A binder for this site on a putative cupin domain-containing protein had to cover the largely nonpolar face of a set of strands while accommodating the charged side chains around it. The effects on binding described here came from calculations on modelled structures, not from experiments.

Target sequence: MKFEKIHEDNRGEIYLVLDALREGRELTLFTTRNGYARGGCIHRKSGESCVVIKGEIKYWIGDNTPIIMSRGDTCYIEAGVPHYFVALTDETVVMEWGALPEEKKEKYPPSRFIVDIINKRRSGIR

Starting binder, a helical minibinder of 90 residues: KKKKIVFLLPDGSTLEFESPEEMQEYVDALIKAGDVEALEKLKKAIEDTGFEDKFDEAMSDDADDEKKELLVFLIIIWGILMVILKRFRQ

The predicted pose of the binder on its target:
């Protein structure tokens, strides 16, 4: 198993985990401070599993009513469904996996725009 | 050498793995067998370590690499168990 911090900013950290002793699937661990958003992504051919390790988040998945997820809560994000979340507590840890590596970089402009606005207001306005 | 992983169960017995690979093989076997009871016991054993409260310490620049790897491995297994057990109940 091999893991590495691939990003760090005002929101927290992103860890990529490779070779989790199974079929070489990539996992991502996100730490996110209260009020910051992550995502604004879409995975057109793959779905993604999500679990909250610590803290609490609000997750917008497609056009569904957003859901509140706390420690141990899980969701599955279907292929082609845009998604983003906001951290509701100071020390959130979220794990996501299953998306194809080549699909993880695609942003969904409407959701990404919302994420960027939330983060800009949180970092400079509050 | 590979890191040994030991859980103390409520009945006083232990569940031991000579390596993370052995623990993964055990989890895979339980999933294949549909052994929900054993999967639930393993999930609870991992939870009893207090792993989520140790995340910040383990990921700090001061923590040794062995501690980081073990904690991340337990987080991954626990997260997978949470998803798998939910699916068995559908």
């Amino acid at each position: 198993m091999k893991f590495e911090k691939i990003h760090e900013d005002n929101r927290g950290e992103i860890y990529l985990v490779l070779d989790a002793l199974r079929e070489g699937r990539e996992l991502t661990l996100f730490t996110t401070r209260n009020g910051y958003a992550r995502g604004g992504c879409i995975h057109r051919k793959s779905g993604e599993s999500c679990v909250v390790i610590k803290g609490e988040i609000k997750y917008w998945i497609g056009d569904n009513t957003p859901i509140i997820m706390s420690r141990g809560d899980t969701c599955y994000i279907e292929a082609g469904v845009p998604h983003y979340f906001v951290a509701l507590t100071d020390e959130t840890v979220v794990m996501e996996w299953g998306a194809l590596p080549e699909e993880k970089k695609e942003k969904y402009p409407p959701s990404r725009f919302i994420v960027d606005i939330i983060n800009k207001r949180r970092s400079g306005i509050r | 050498k590979k890191k040994k992983i030991v859980f103390l169960l409520p009945d006083g017995s232990t569940l031991e793995f000579e390596s993370p690979e052995e623990m993964q093989e055990y989890v895979d076997a339980l999933i294949k067998a549909g052994d929900v009871e054993a999967l639930e016991k393993l999930k609870k054993a991992i939870e009893d370590t207090g792993f989520e409260d140790k995340f910040d310490e383990a990921m700090s620049d001061d923590a040794d690499d062995e501690k980081k790897e073990l904690l991340v491995f337990l987080i991954i297994i626990w997260g997978i168990l949470m998803v798998i057990l939910k699916r068995f109940r559908q």

## E21D

The binder's Glu21, in helix 1, had no lasting contact with the target. The E21D mutant was predicted to perform like the starting design, which was kept. Asp21 also stayed clear, so its shorter reach probably mattered little.

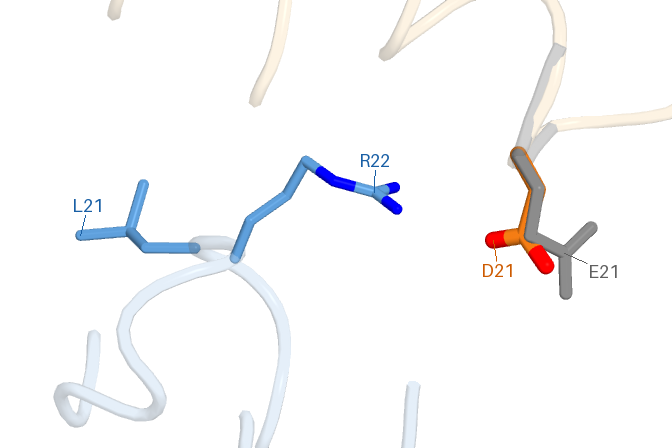
E21D near the target's Leu21 and Arg22, with the old side chain gray, the new one orange and target residues blue. The close-ups each come from a single predicted structure, whose polar contacts are dashed; the discussion ignores those that don't recur across predictions.

## E47D

Glu47, in helix 2, only grazed the target's Arg71. Against the starting design, E47D won on predicted affinity and became the best design so far. Asp47 formed a salt bridge with Arg71, suggesting that the shorter side chain placed its carboxylate better. The binder's Phe51 and Glu52 also picked up the target's Ile53 and Lys54, respectively, while Asp28 lost its bridge to the target's Arg22.

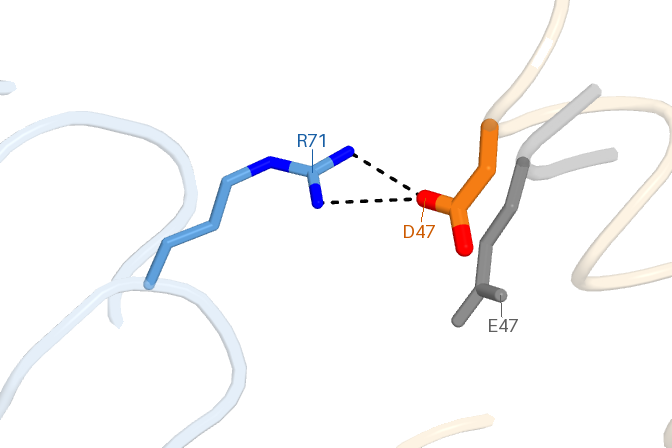
E47D with the target's Arg71.

## Q24M

Gln24, in helix 1, lay against the target's Leu21 and hydrogen-bonded to its backbone. After Q24M, the binder was expected to bind more loosely. Methionine could not replace that bond and merely brushed the target's Ala20. Helix 4 also lost contact with Leu21, so the glutamine may have held this loop in place.

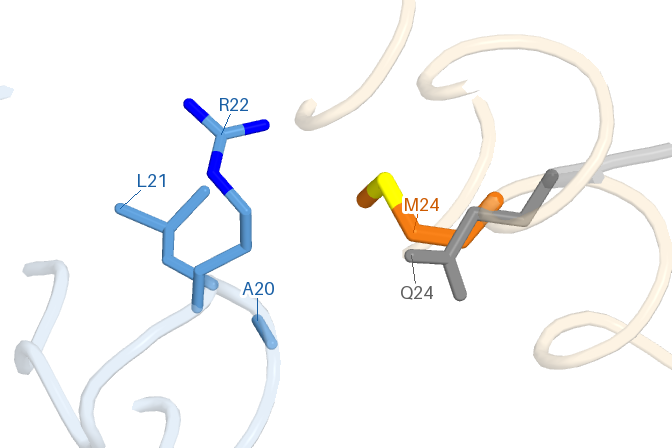
Q24M with the target's Ala20, Leu21 and Arg22.

## V72D

Val72, in helix 4, nestled against the target's Phe3 and Val17. The V72D mutant was predicted to fall far short of the best design so far. It could not be placed on the target with confidence, probably because burying a carboxylate among nonpolar groups costs it water without supplying a partner.

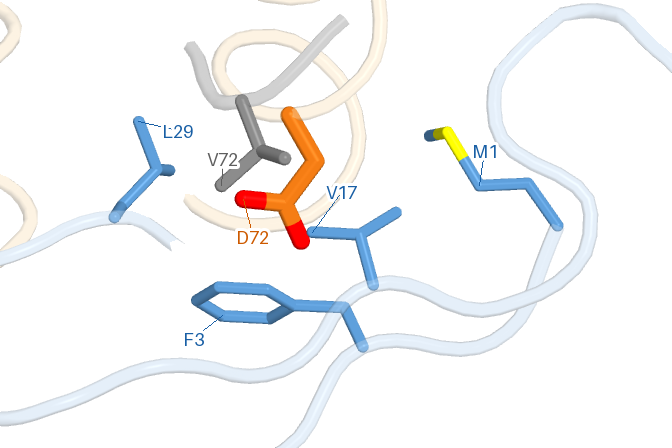
V72D laid onto the earlier design's pose, with the target's Met1, Phe3, Val17 and Leu29.

## D47H

Asp47 held the salt bridge to the target's Arg71. Against the best design so far, D47H lost on predicted affinity. His47 still hydrogen-bonded to Arg71, but a mostly neutral ring was presumably a poorer partner than a well-placed negative charge.

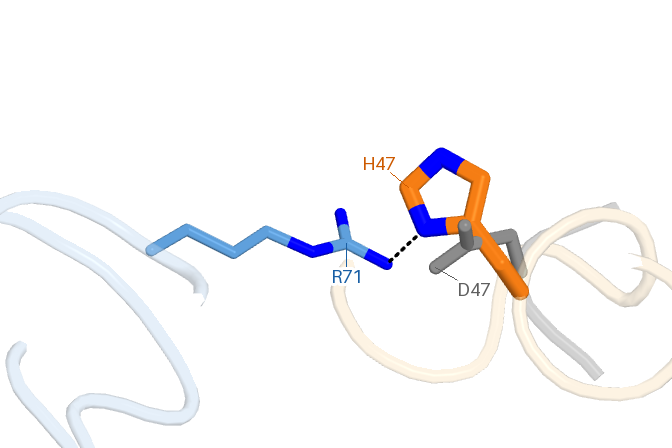
D47H with the target's Arg71.

## I76V and M82S

In helix 4, Ile76 touched the target's Met1, Val17, Ala20, Leu21, Leu27 and Met95, while Met82 rested on its Val51 and Gly72. After I76V and M82S together, the binder was expected to bind tighter, and both edits were carried forward. Val76 retained Met1, Leu21 and Leu27, and Ser82 hardly reached the target. The binder's Ile75 and Ile80 gained the target's Leu29 and Leu21, respectively. Smaller side chains may have let the helix settle better, but neither edit could be credited alone.

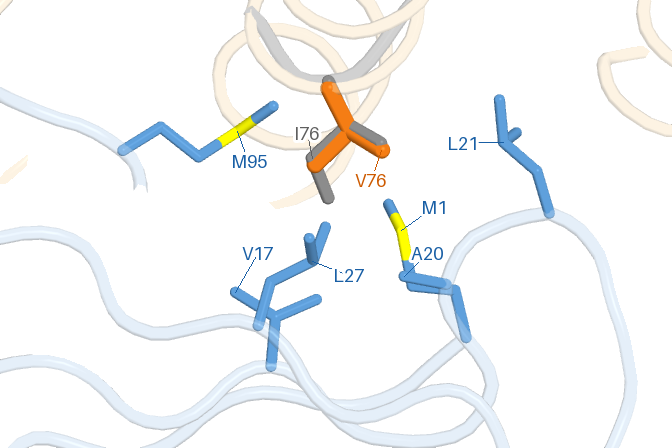
I76V with the target's Met1, Val17, Ala20, Leu21, Leu27 and Met95.

## D56K

Asp56, in helix 3, sat close to the like charge of the target's Glu91. The D56K mutant was predicted to match the best design so far and was not kept. Lys56 formed a salt bridge with Glu91, but the cost of ordering a long, flexible side chain may have offset it.

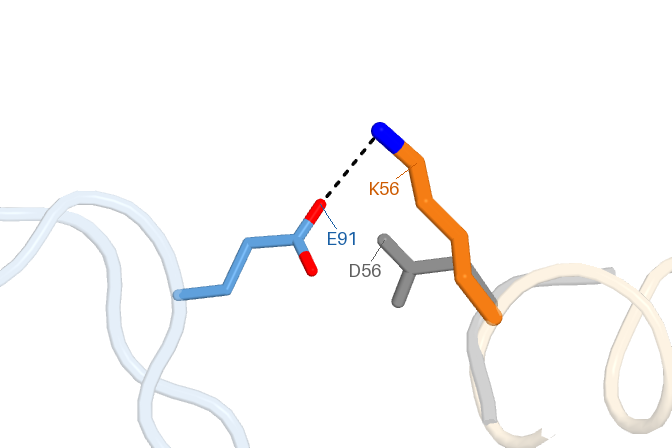
D56K with the target's Glu91.

## I77V

Ile77, in helix 4, leaned on the target's Leu21. Against the best design so far, I77V tied on predicted affinity and was set aside. Valine kept the contact, so the extra carbon seemed dispensable.

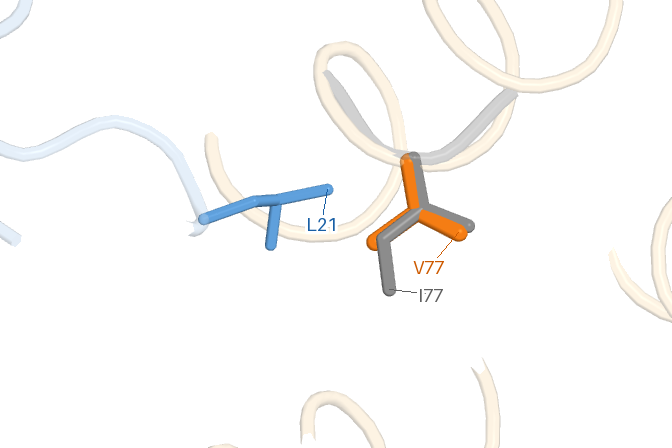
I77V with the target's Leu21.

## F55N

Phe55, in helix 3, covered the target's Thr31 and Val93. After F55N, the binder was expected to bind much more loosely. Asn55 only skimmed the target's Lys54 and Val93, and the binder's Glu52 and Met59 lost contacts too. A small polar amide probably could not fill the ring's place on the strands.

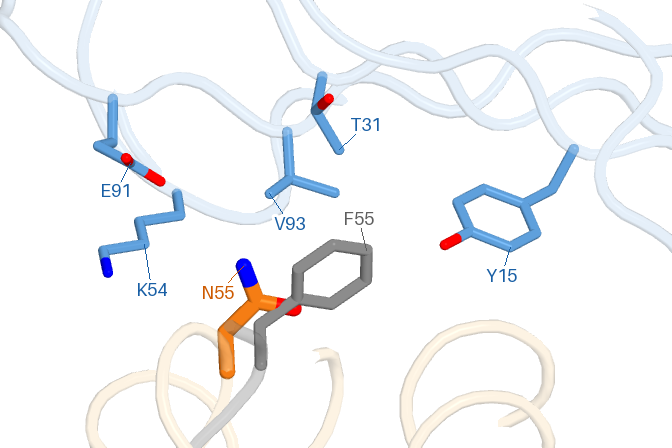
F55N with the target's Tyr15, Thr31, Lys54, Glu91 and Val93.

## R87H

Arg87, late in helix 4, made no persistent target contact. The R87H mutant was predicted to perform like the best design so far, which stayed unchanged. His87 found no partner either, consistent with a position outside the interface.

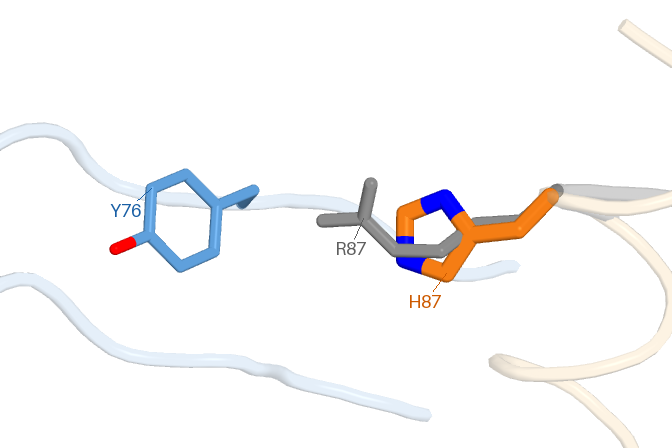
R87H near the target's Tyr76.

## K43R and V72I

Lys43, in helix 2, had no regular partner, while Val72 now touched the target's Met1, Phe3 and Val17. The mutant combining K43R and V72I tied on predicted affinity, and neither edit was kept. Arg43 just reached the target's Gly72, and Ile72 preserved valine's contacts. Isoleucine, branched at the same carbon as valine, appeared to fit, though it was never tried alone.

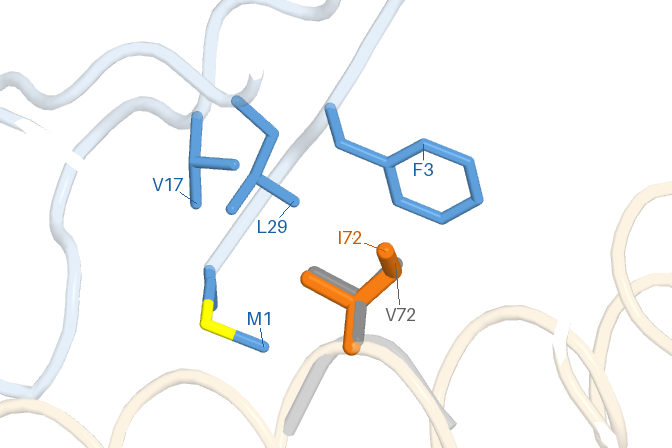
V72I with the target's Met1, Phe3, Val17 and Leu29.

## D56N

Asp56 still faced the negative charge of the target's Glu91. After D56N, the binder was expected to bind tighter, making this the best design so far. Asn56 hydrogen-bonded to Glu91, the binder's Asp53 bridged to the target's Lys54, and Phe55 moved from the target's Thr31 to Tyr15. Lysine had also removed the repulsion, without predicted benefit, so asparagine's compact size, or its neutrality near Lys54, probably mattered too.

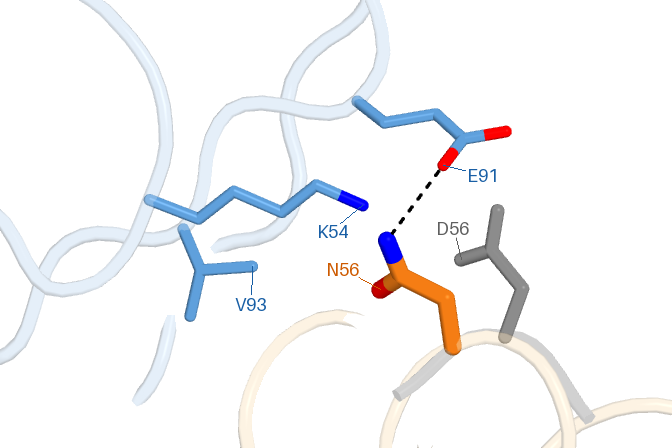
D56N with the target's Lys54, Glu91 and Val93.

## V72L

Val72 sat against the target's Phe3 and Val17. The V72L mutant was predicted to badly underperform the best design so far. Leu72 kept only Phe3, and the binder's Gln24 let go of the target's Leu21. Since its isomer isoleucine had seemed acceptable, the likely problem was shape, as leucine branches farther from the backbone.

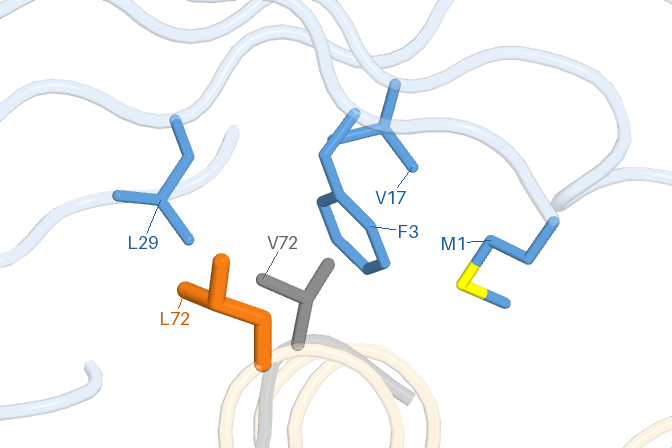
V72L with the target's Met1, Phe3, Val17 and Leu29.

## E52A

Glu52, in helix 3, lay along the target's Lys54 and Arg71 and formed a salt bridge with the latter. Against the best design so far, E52A lost on predicted affinity. Ala52 touched only Lys54, suggesting that Arg71 favored having this acid as well as Asp47. The binder's Gln24 and Phe73 also lost the target's Leu21.

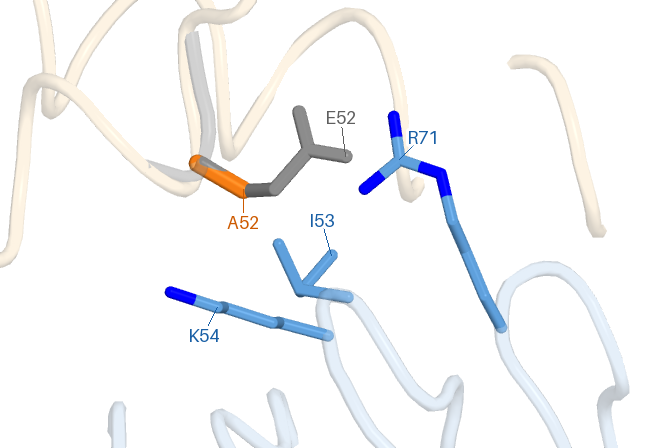
E52A with the target's Ile53, Lys54 and Arg71.

## E52A and W78F

Glu52 paired with the target's Arg71, and Trp78, in helix 4, spanned its Ile53, Arg71 and Gly72. After E52A and W78F together, the binder was expected to bind more loosely. Ala52 again lacked the salt bridge, and Phe78 no longer reached Ile53. Either loss might have contributed.

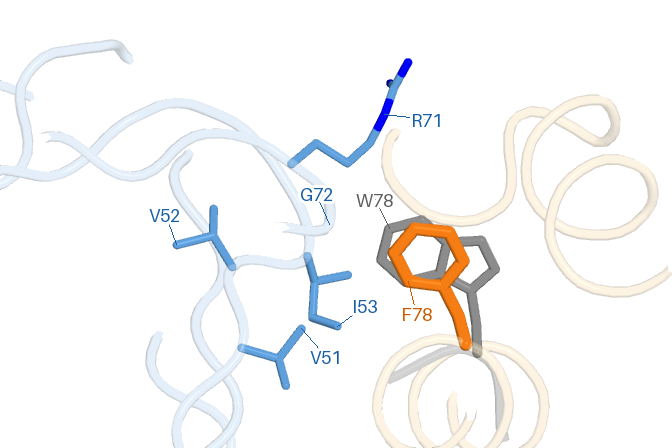
W78F in the double mutant, with the target's Val51, Val52, Ile53, Arg71 and Gly72.

## W78F

Here Trp78, with its hold on the target's Ile53, Arg71 and Gly72, was changed alone. The W78F mutant was predicted to fall far below the best design so far. Phe78 again missed Ile53, so the larger indole probably supplied needed reach. The contacts did not explain why the predicted drop was larger than with E52A included.

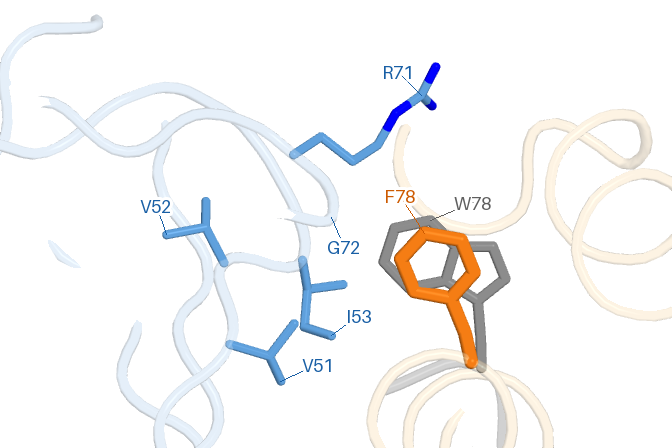
W78F alone, with the target's Val51, Val52, Ile53, Arg71 and Gly72.

## F73V

Phe73, in helix 4, touched the target's Met1 and Leu21. Against the best design so far, F73V lost on predicted affinity. Val73 kept Met1 but was apparently too short for Leu21, and a new contact there from the binder's Val27 did not make up the difference.

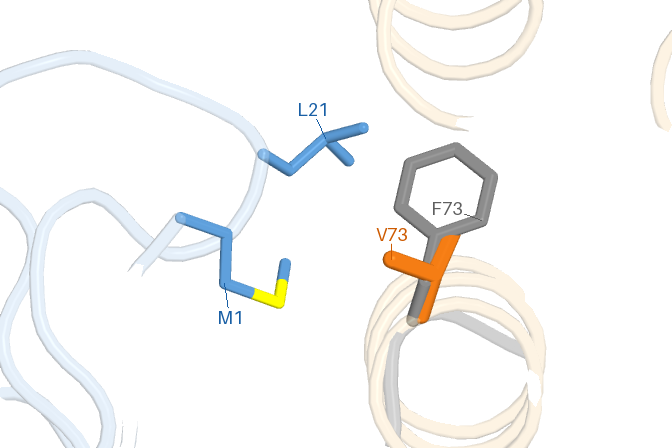
F73V with the target's Met1 and Leu21.

## P20D

Pro20, in helix 1, had no sustained contact with the target. After P20D, the binder was expected to bind more loosely. Asp20 made none either, although Phe73 lost the target's Leu21. Proline's rigidity may have helped position the helix, but the contacts left the cause unclear.

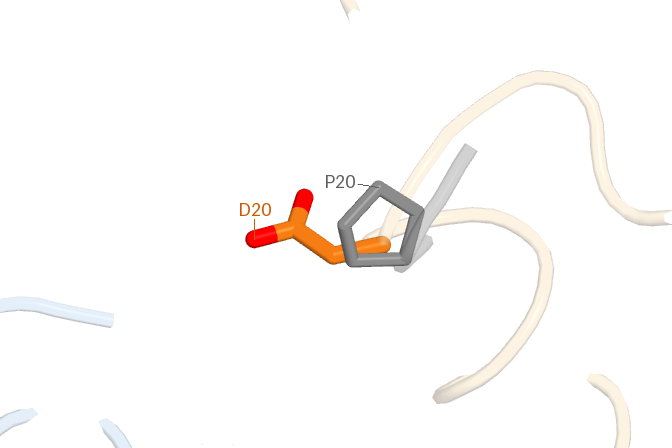
P20D, with no target residue close enough to draw.

## What the target favored

The best design overall carried E47D, I76V, M82S and D56N. It had a confidently modelled interface and was predicted to bind far better than the starting design.

Final binder: KKKKIVFLLPDGSTLEFESPEEMQEYVDALIKAGDVEALEKLKKAIDDTGFEDKFNEAMSDDADDEKKELLVFLIVIWGILSVILKRFRQ

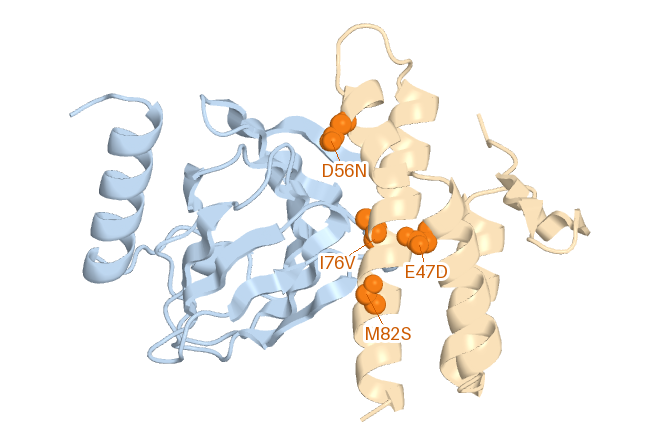
The final complex, with the target pale blue, the binder pale orange and side chains that differ from the start as orange spheres.

The predictions favored a closely fitted nonpolar core built mainly on helix 4. Binder position 72 suited valine, and perhaps isoleucine, against the target's Phe3 and Val17. Large aromatics were preferred at Phe55, over the strands, at Phe73, by the target's Met1 and Leu21, and at Trp78, reaching its Ile53. More bulk was not always better, since Val76 and Ser82 were favored as a pair.

Around that core, the predictions favored specific polar partners: the binder's Asp47 and Glu52 for the target's Arg71, neutral Asn56 for its Glu91, and Gln24 for the backbone of its Leu21. They argued against aspartate or leucine at binder position 72, shrinking the aromatics, removing the acids beside Arg71, and assuming that a residue without target contacts, such as Pro20, was free to change.